# Side-chain substitutions in a minibinder against a Penicillium transposable element protein

A tyrosine stands near the middle of the target site, among the nonpolar side chains of a largely helical surface with a cluster of acidic residues toward one end. The target is a transposable element protein from Penicillium, possibly a single domain of it, and the binder is a 77-residue miniprotein that presents two helices. All structures and binding outcomes here are computed predictions, with no experimental measurement behind them.

Target sequence: MKLILSHHHHTSITMPSTQLTQVPQSVLDLSGDLEELVYTKAAIGIYDRTMLAIVNPTTTPMELNLHHGSWLQAKSKVASLHRSIVADFNRLPRQMKRTFVRANRLTLSEHGFRPSADNLEITRPGSRRAIALL

Starting binder sequence: MTEEEREEIDAEFRAAWQELNAAVIRFFAVGRRLRQASRNGSDSDEVRRLRAEVRRAFDDVLVKQARIISVHRRRNQ

Folding the sequences together gives this model.
């Protein structure tokens, strides 16, 4: 039996410990937040692609408002999740921080998070620290 | 196309917008429930059930997207 849903549908979010056993709560919190971020950004992409496909000079302001409201909710959710992910990461045990970053470096990078050289910190997209480290 | 047919497809287009927005709102609501269950240490069966619900809610968003694009194509030609 294949438990690929956690890996395939979550854009390769990888648990840092042994498979499916003895995962600390702080890792579950972080993984859940990152998973929700991935799904939330997928919904934003749906709105963007729908907008590109159907917006034209005759699209009414009412039609734009219906789409725009849900788009704004999704964007606000992303900002909140960025903060929660950093907070959840900071609560990980030291060794779990390193293990999590090594296991998920590509996913973190794809979503704008930048791990420190020692893998003990991450910075969220667009933060002042991320800009200064570049 | 007749005036009556145009009015019907315009109404269908507006309804498809409303359905897409509603589906996204439901998806976010289910996502919040999953996150809360995970953070509250809910048992693995409840978390698994909520993950399936999140997936179904996202699939519904995709259905609504396909519908509005289809209506849009008919609306324009």
């Amino acid at each position: 039996m294949k438990l690929i849903l956690s890996h395939h549908h979550h854009t390769s979010i990888t648990m840092p410990s042994t498979q499916l056993t003895q995962v600390p709560q702080s890792v579950l919190d972080l993984s859940g937040d990152l998973e929700e971020l991935v799904y939330t950004k997928a919904a934003i992409g749906i709105y963007d692609r729908t907008m590109l496909a159907i917006v034209n000079p005759t699209t009414t302001p009412m039609e734009l408002n219906l789409h725009h409201g849900s788009w704004l909710q999704a964007k606000s959710k992303v900002a909140s999740l960025h903060r929660s992910i950093v907070a959840d990461f900071n609560r990980l045990p030291r060794q779990m921080k390193r293990t999590f970053v090594r296991a998920n470096r590509l996913t973190l990078s794809e979503h704008g998070f930048r791990p420190s050289a020692d893998n003990l910190e991450i910075t969220r997209p667009g933060s002042r620290r991320a800009i200064a480290l570049l | 196309m007749t005036e009556e047919e145009r009015e019907e497809i315009d109404a269908e287009f507006r309804a498809a917008w409303q359905e897409l927005n509603a589906a996204v709102i439901r998806f976010f609501a289910v996502g919040r429930r999953l996150r809360q269950a995970s953070r509250n240490g809910s048992d693995s069966d409840e978390v698994r059930r909520l993950r399936a619900e999140v997936r179904r809610a996202f699939d519904d968003v995709l259905v609504k997207q396909a519908r509005i694009i289809s209506v849009h194509r008919r609306r324009n030609q």

Each step makes substitutions in the working design, the best binder so far, and is judged against it.

## 1. Leucine 20 to glutamate and arginine 32 to histidine

Both positions lie on the binder's first helix, where Leu20 grazes target Thr50 and Arg32 grazes target Glu36 and Lys77. Under this variant, interaction with the target is predicted to be disfavored, and the pair is dropped. No reliable pose emerges. A new charge near nonpolar surface is a plausible cause, but this step cannot separate the substitutions.

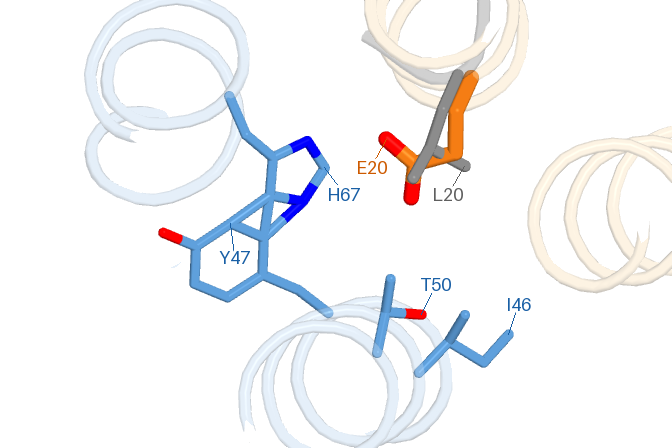
Leucine 20 to glutamate near target Ile46, Tyr47, Thr50 and His67, with the old side chain gray, the new one orange and target residues blue. These views use one predicted model apiece and draw its polar contacts as dashes; the description keeps to bonds found in a majority of the models.

## 2. Phenylalanine 28 to tyrosine and arginine 35 to glutamine

On the first helix, Phe28 rests against target Thr40, Ala43 and Ala74, while Arg35 forms salt bridges with target Asp33 and Glu36 and a hydrogen bond with Ser84. Taken together, the substitutions appear to disfavor predicted binding and are discarded. The binder cannot be placed with confidence. Either the added hydroxyl in a mostly nonpolar patch or the lost positive charge could be responsible.

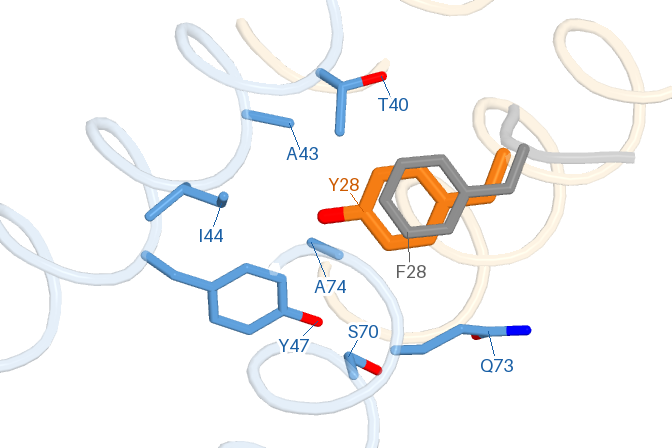
Phenylalanine 28 to tyrosine among target Thr40, Ala43, Tyr47 and Ala74.

## 3. Phenylalanine 13 to isoleucine and arginine 32 to proline

Phe13, early in the first helix, lies against target Ile54 and Glu63, and Arg32 only brushes Glu36 and Lys77. It seems that this pair is inconsequential for predicted binding, so the working design stands. Ile13 retains only Glu63, Pro32 meets Glu36, and binder Leu34 gains contact with target Glu35. Proline usually strains a helix, so gains and losses may be cancelling.

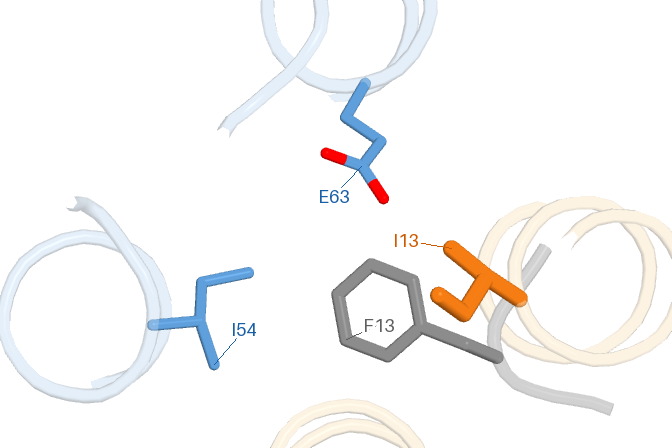
Phenylalanine 13 to isoleucine beside target Ile54 and Glu63.

## 4. Leucine 20 to glutamate

Here the only substitution is at Leu20, which lightly touches target Thr50. The predicted consequence is that binding worsens, and leucine stays. Again the model finds no dependable pose. Glutamate alone could therefore account for step 1, probably because a carboxylate is costly to shield from water at this interface.

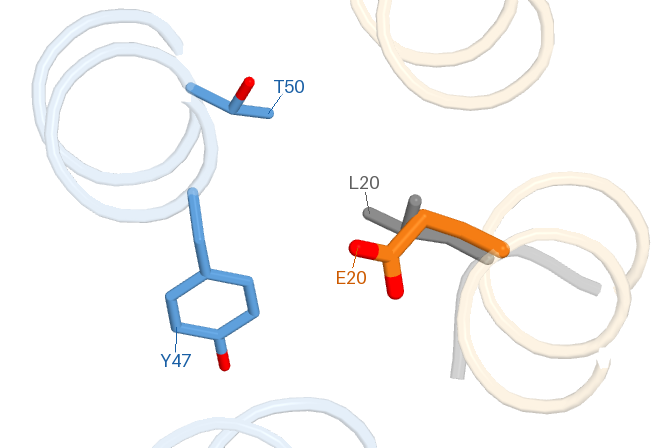
Leucine 20 to glutamate near target Tyr47 and Thr50.

## 5. Phenylalanine 58 to tyrosine

Phe58, on the second helix, covers target Ala42 and Ile46. Relative to the working design, tyrosine leaves the predicted association about the same and is not adopted. The ring keeps Ile46, gives up Ala42 and gains a hydrogen bond to target His8, apparently an even exchange.

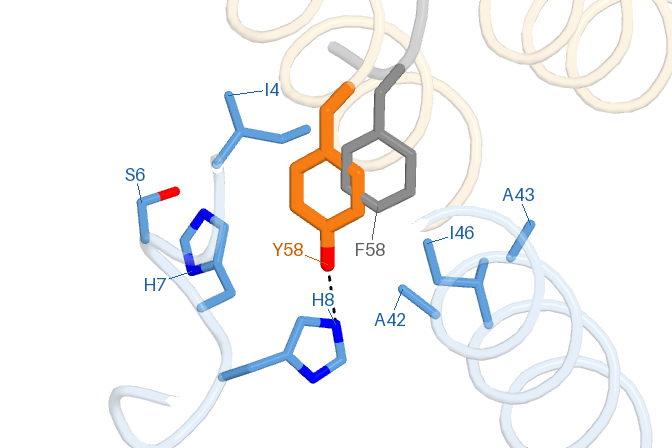
Phenylalanine 58 to tyrosine near target His8, Ala42 and Ile46.

## 6. Arginine 35 to methionine and valine 54 to isoleucine

Binder Arg35 pairs with target Asp33 and Glu36, while Val54 on the second helix sits against target Tyr39. The double substitution reduces predicted affinity and is set aside, with no trustworthy pose obtained. Methionine, like glutamine in step 2, cannot form salt bridges. This suggests the charge matters, although a second substitution accompanies its removal both times.

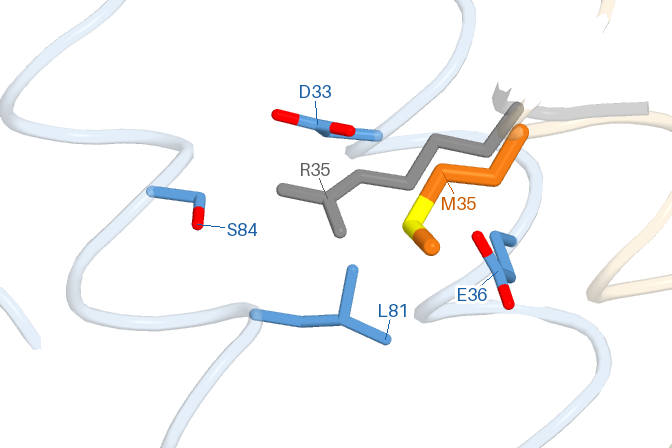
Arginine 35 to methionine near target Asp33, Glu36 and Ser84.

## 7. Leucine 20 to phenylalanine and valine 61 to alanine

Leu20 skims target Thr50, and Val61 on the second helix contacts target Ile46. Under this variant, interaction with the target is expected to be essentially unaffected, and the working design is retained. Phe20 spreads across Ile46, Tyr47 and Thr50, while Ala61 scarcely reaches Ile46 and binder Gln65 loses its contact there. The larger ring may compensate for the smaller side chain opposite.

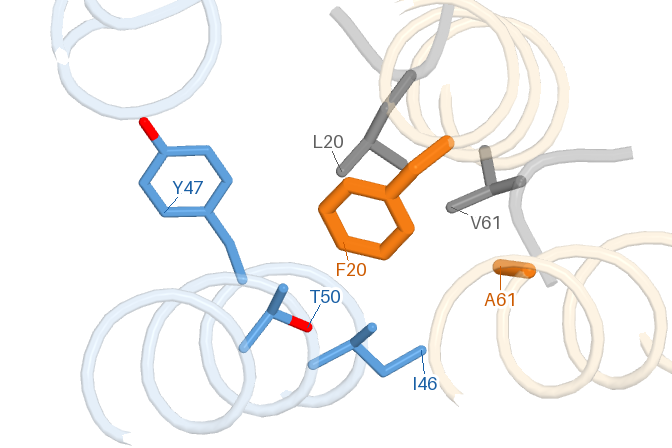
Leucine 20 to phenylalanine and valine 61 to alanine around target Ile46, Tyr47 and Thr50.

## 8. Arginine 55 to lysine

Arg55, on the second helix, makes only glancing contact with target Leu5. Taken on its own, lysine appears binding-neutral in the model and is not kept. It touches Leu5 just as lightly, as might be expected of a charge-preserving exchange at the rim. The loss of a salt bridge between binder Arg39 and target Asp88 carries no evident cost.

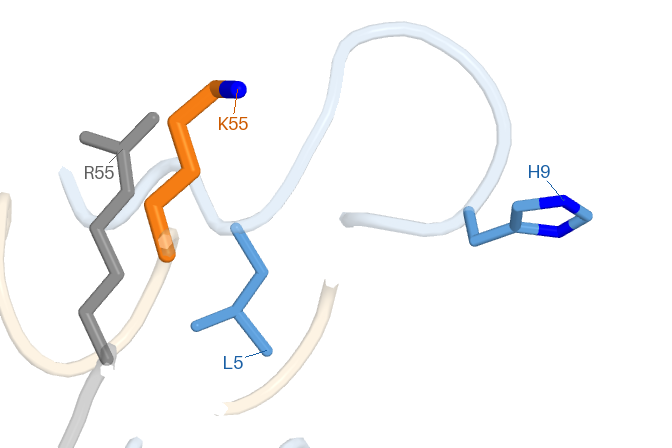
Arginine 55 to lysine near target Leu5 and His9.

## 9. Arginine 14 to asparagine and glutamine 65 to valine

Arg14 on the first helix brushes target Glu63, while Gln65 on the second lies against target Ile46 and hydrogen-bonds to Thr50. It seems that the pair is unfavorable to predicted binding, and it is abandoned. The pose is too uncertain to interpret. Valine lacks glutamine's reach and hydrogen bonding, which is a possible explanation, but Asn14 may also contribute.

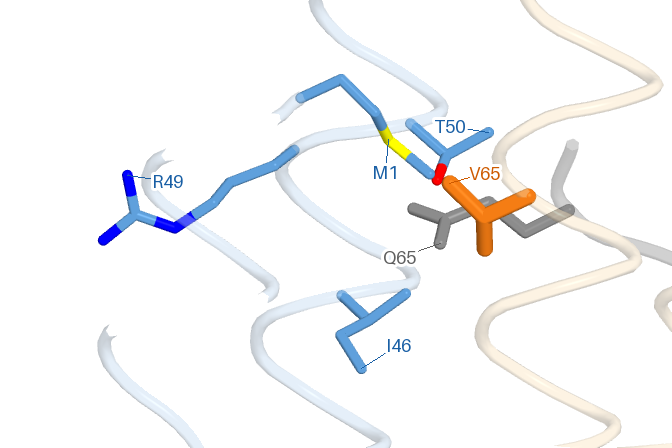
Glutamine 65 to valine near target Ile46, Arg49 and Thr50.

## 10. Arginine 51 to lysine and histidine 72 to asparagine

On the second helix, Arg51 forms a salt bridge with target Glu35, while His72 contacts target Ile54 and hydrogen-bonds to the backbone of Ala53. The computed consequence is that binding improves, and both substitutions enter the working design.

Lys51 hardly reaches Glu35, and Asn72 keeps only the Ile54 contact, so the local contacts do not explain the gain. Elsewhere, binder Phe13 meets target Leu66 and binder Trp17 meets target Tyr47. The first helix may seat more closely, though neither substitution can be credited alone.

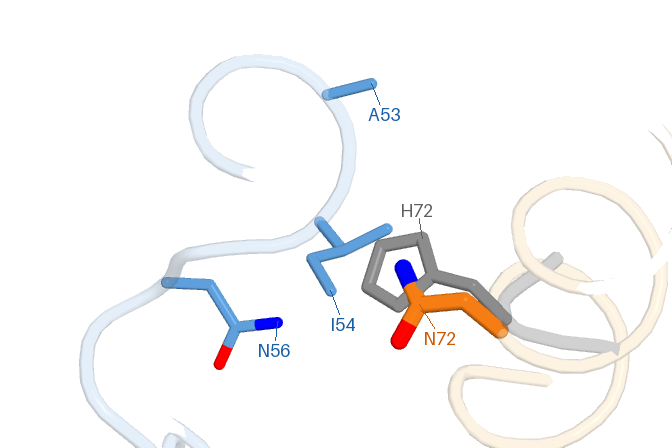
Histidine 72 to asparagine beside target Ala53, Ile54 and Asn56.

## 11. Serine 38 to isoleucine

Near the end of the first helix, Ser38 hydrogen-bonds through its backbone to target Gln25 and also bonds to the backbone of Leu28. Relative to the working design, isoleucine strengthens the predicted association and is carried forward.

Ile38 lies across target Ser31, Gly32 and Glu35. Glycine leaves an open patch on a helix, which a bulky nonpolar group probably covers better than serine can. Binder Arg39 also loses both its salt bridge with target Asp88 and its proximity to the like-charged Arg91.

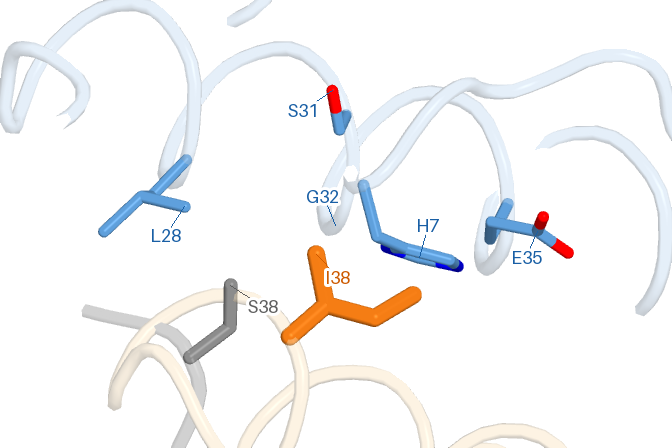
Serine 38 to isoleucine near target Leu28, Ser31, Gly32 and Glu35.

## 12. Valine 54 to threonine

Binder Val54 rests against target Tyr39. The threonine substitution reduces predicted affinity, so valine remains. Thr54 still meets Tyr39, but binder Trp17 and Ile68 lose target Thr50, and binder Leu20 loses target Tyr47. Since threonine has nearly valine's shape, the likely difficulty is a hydroxyl where a methyl suits the ring, although the distant losses have no obvious explanation.

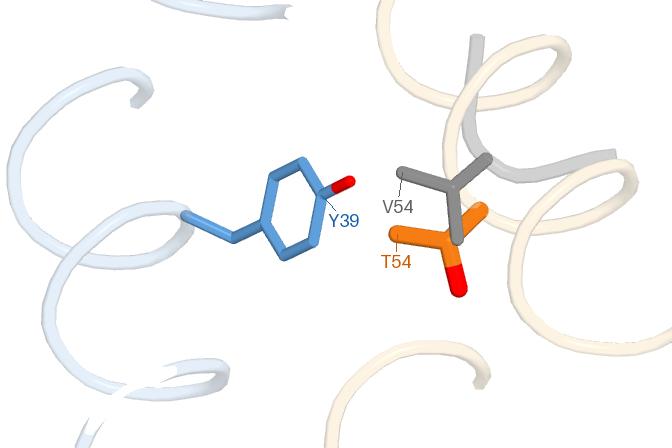
Valine 54 to threonine beside target Tyr39.

## 13. Lysine 51 to arginine and aspartate 59 to alanine

Lys51 by now forms a salt bridge with target Glu35, while Asp59, also on the second helix, has no stable target contact. Under this variant, interaction is predicted to be favored, and both substitutions are kept.

The restored Arg51 makes the same salt bridge and Ala59 stays clear of the target, so the contacts leave the gain unexplained. Arginine may pair better with the carboxylate, or alanine may stabilize the helix and remove negative charge facing a partly acidic target.

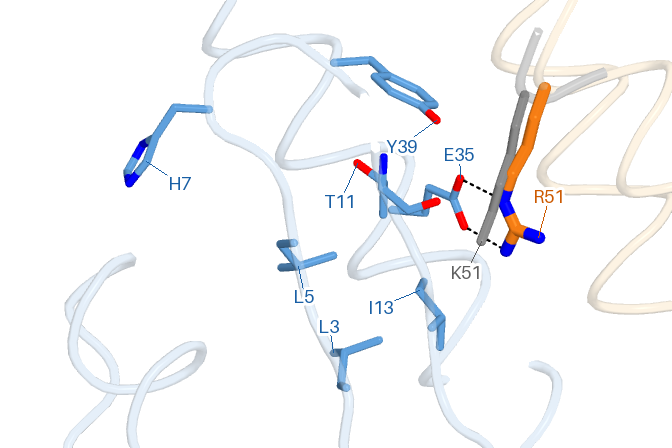
Lysine 51 to arginine near target Glu35 and Tyr39.

## 14. Asparagine 21 to histidine and glycine 41 to phenylalanine

Asn21, midway along the first helix, hydrogen-bonds to target Tyr47 and the backbone of Leu66, while Gly41 in the connecting loop grazes target Leu28. Taken together, the substitutions appear to disfavor predicted binding strongly and are rejected.

His21 bonds to Tyr47 and Ser70 but loses the Leu66 backbone, and Phe41 contacts target Thr21, Val23 and Leu28. Meanwhile binder Trp17 and Leu20 lose Tyr47, and Phe13 loses Leu66. Histidine may crowd the center of the interface, or the loop may need glycine's flexibility.

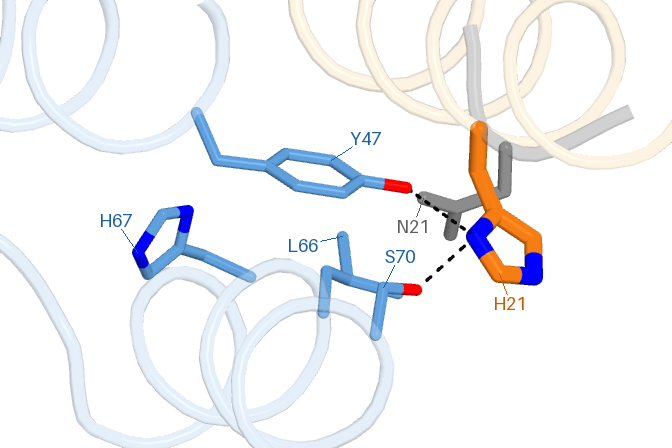
Asparagine 21 to histidine among target Tyr47, Leu66, His67 and Ser70.

## 15. Leucine 34 to tyrosine and aspartate 43 to proline

Leu34 on the first helix contacts target Glu35 and Tyr39, while Asp43 in the loop has no lasting target partner. It seems that this pair is highly unfavorable to predicted binding, and neither is retained.

Tyr34 gains a hydrogen bond to Glu35 but leaves Tyr39, and binder Ile38 shifts from target Ser31 and Gly32 toward Leu28. The larger ring or a proline-stiffened loop could be displacing the end of the helix.

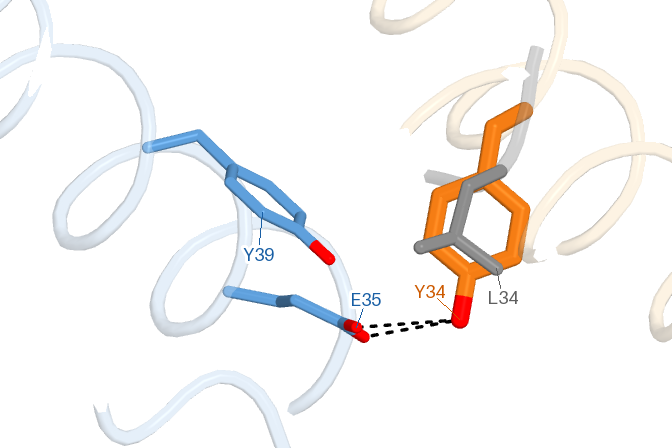
Leucine 34 to tyrosine beside target Glu35 and Tyr39.

## 16. Leucine 20 to glutamate

In the present working design, Leu20 lies against target Tyr47. The computed consequence of glutamate is that binding worsens sharply, so leucine is kept. Glu20 scarcely touches the ring, and binder Asn21 trades its bonds to Tyr47 and the Leu66 backbone for one to target Ser70. Together with the tolerated phenylalanine of step 7, this suggests that position 20 calls for a nonpolar side chain.

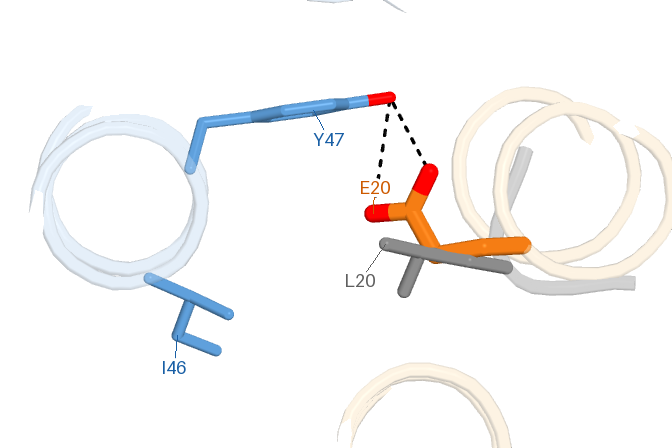
Leucine 20 to glutamate near target Ile46 and Tyr47.

## What the predictions favor

The best design is the one reached in step 13: MTEEEREEIDAEFRAAWQELNAAVIRFFAVGRRLRQAIRNGSDSDEVRRLRAEVRRAFADVLVKQARIISVNRRRNQ

It differs from the start by serine 38 to isoleucine, aspartate 59 to alanine and histidine 72 to asparagine. Its predicted binding is far better, and its interface is modelled with confidence.

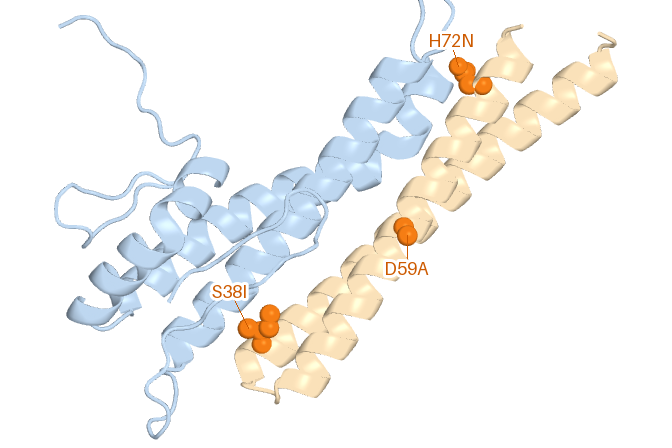
The final complex, with the target pale blue, the binder pale orange and side chains that differ from the start shown as orange spheres.

The predictions favor a broad nonpolar core. Binder Trp17, Leu20 and Val24 surround target Tyr47, with Phe13 nearby on Ile54 and Leu66. Phe27 and Phe28 cover target Ala43, Leu34 and Val54 meet Tyr39, and Phe58, Val61 and Leu62 gather on Ile46. A bulky aliphatic residue at binder position 38 suits the patch around target Gly32.

The favored polar groups have specific partners. Binder Asn21 bonds to target Tyr47 and the Leu66 backbone, and Gln65 bonds to Thr50. Arg35 and Arg39 face the acidic cluster of target Asp29, Asp33 and Glu36, while Arg51 pairs with Glu35 and Arg75 with Glu63.

The clearest substitutions to avoid are glutamate at binder position 20 and threonine at 54. Paired substitutions also caution, less directly, against removing the charge at 35, enlarging 21 or 34, shortening 65 and constraining the loop. In these models, an added hydrogen bond is rarely worth disturbing the packing around it.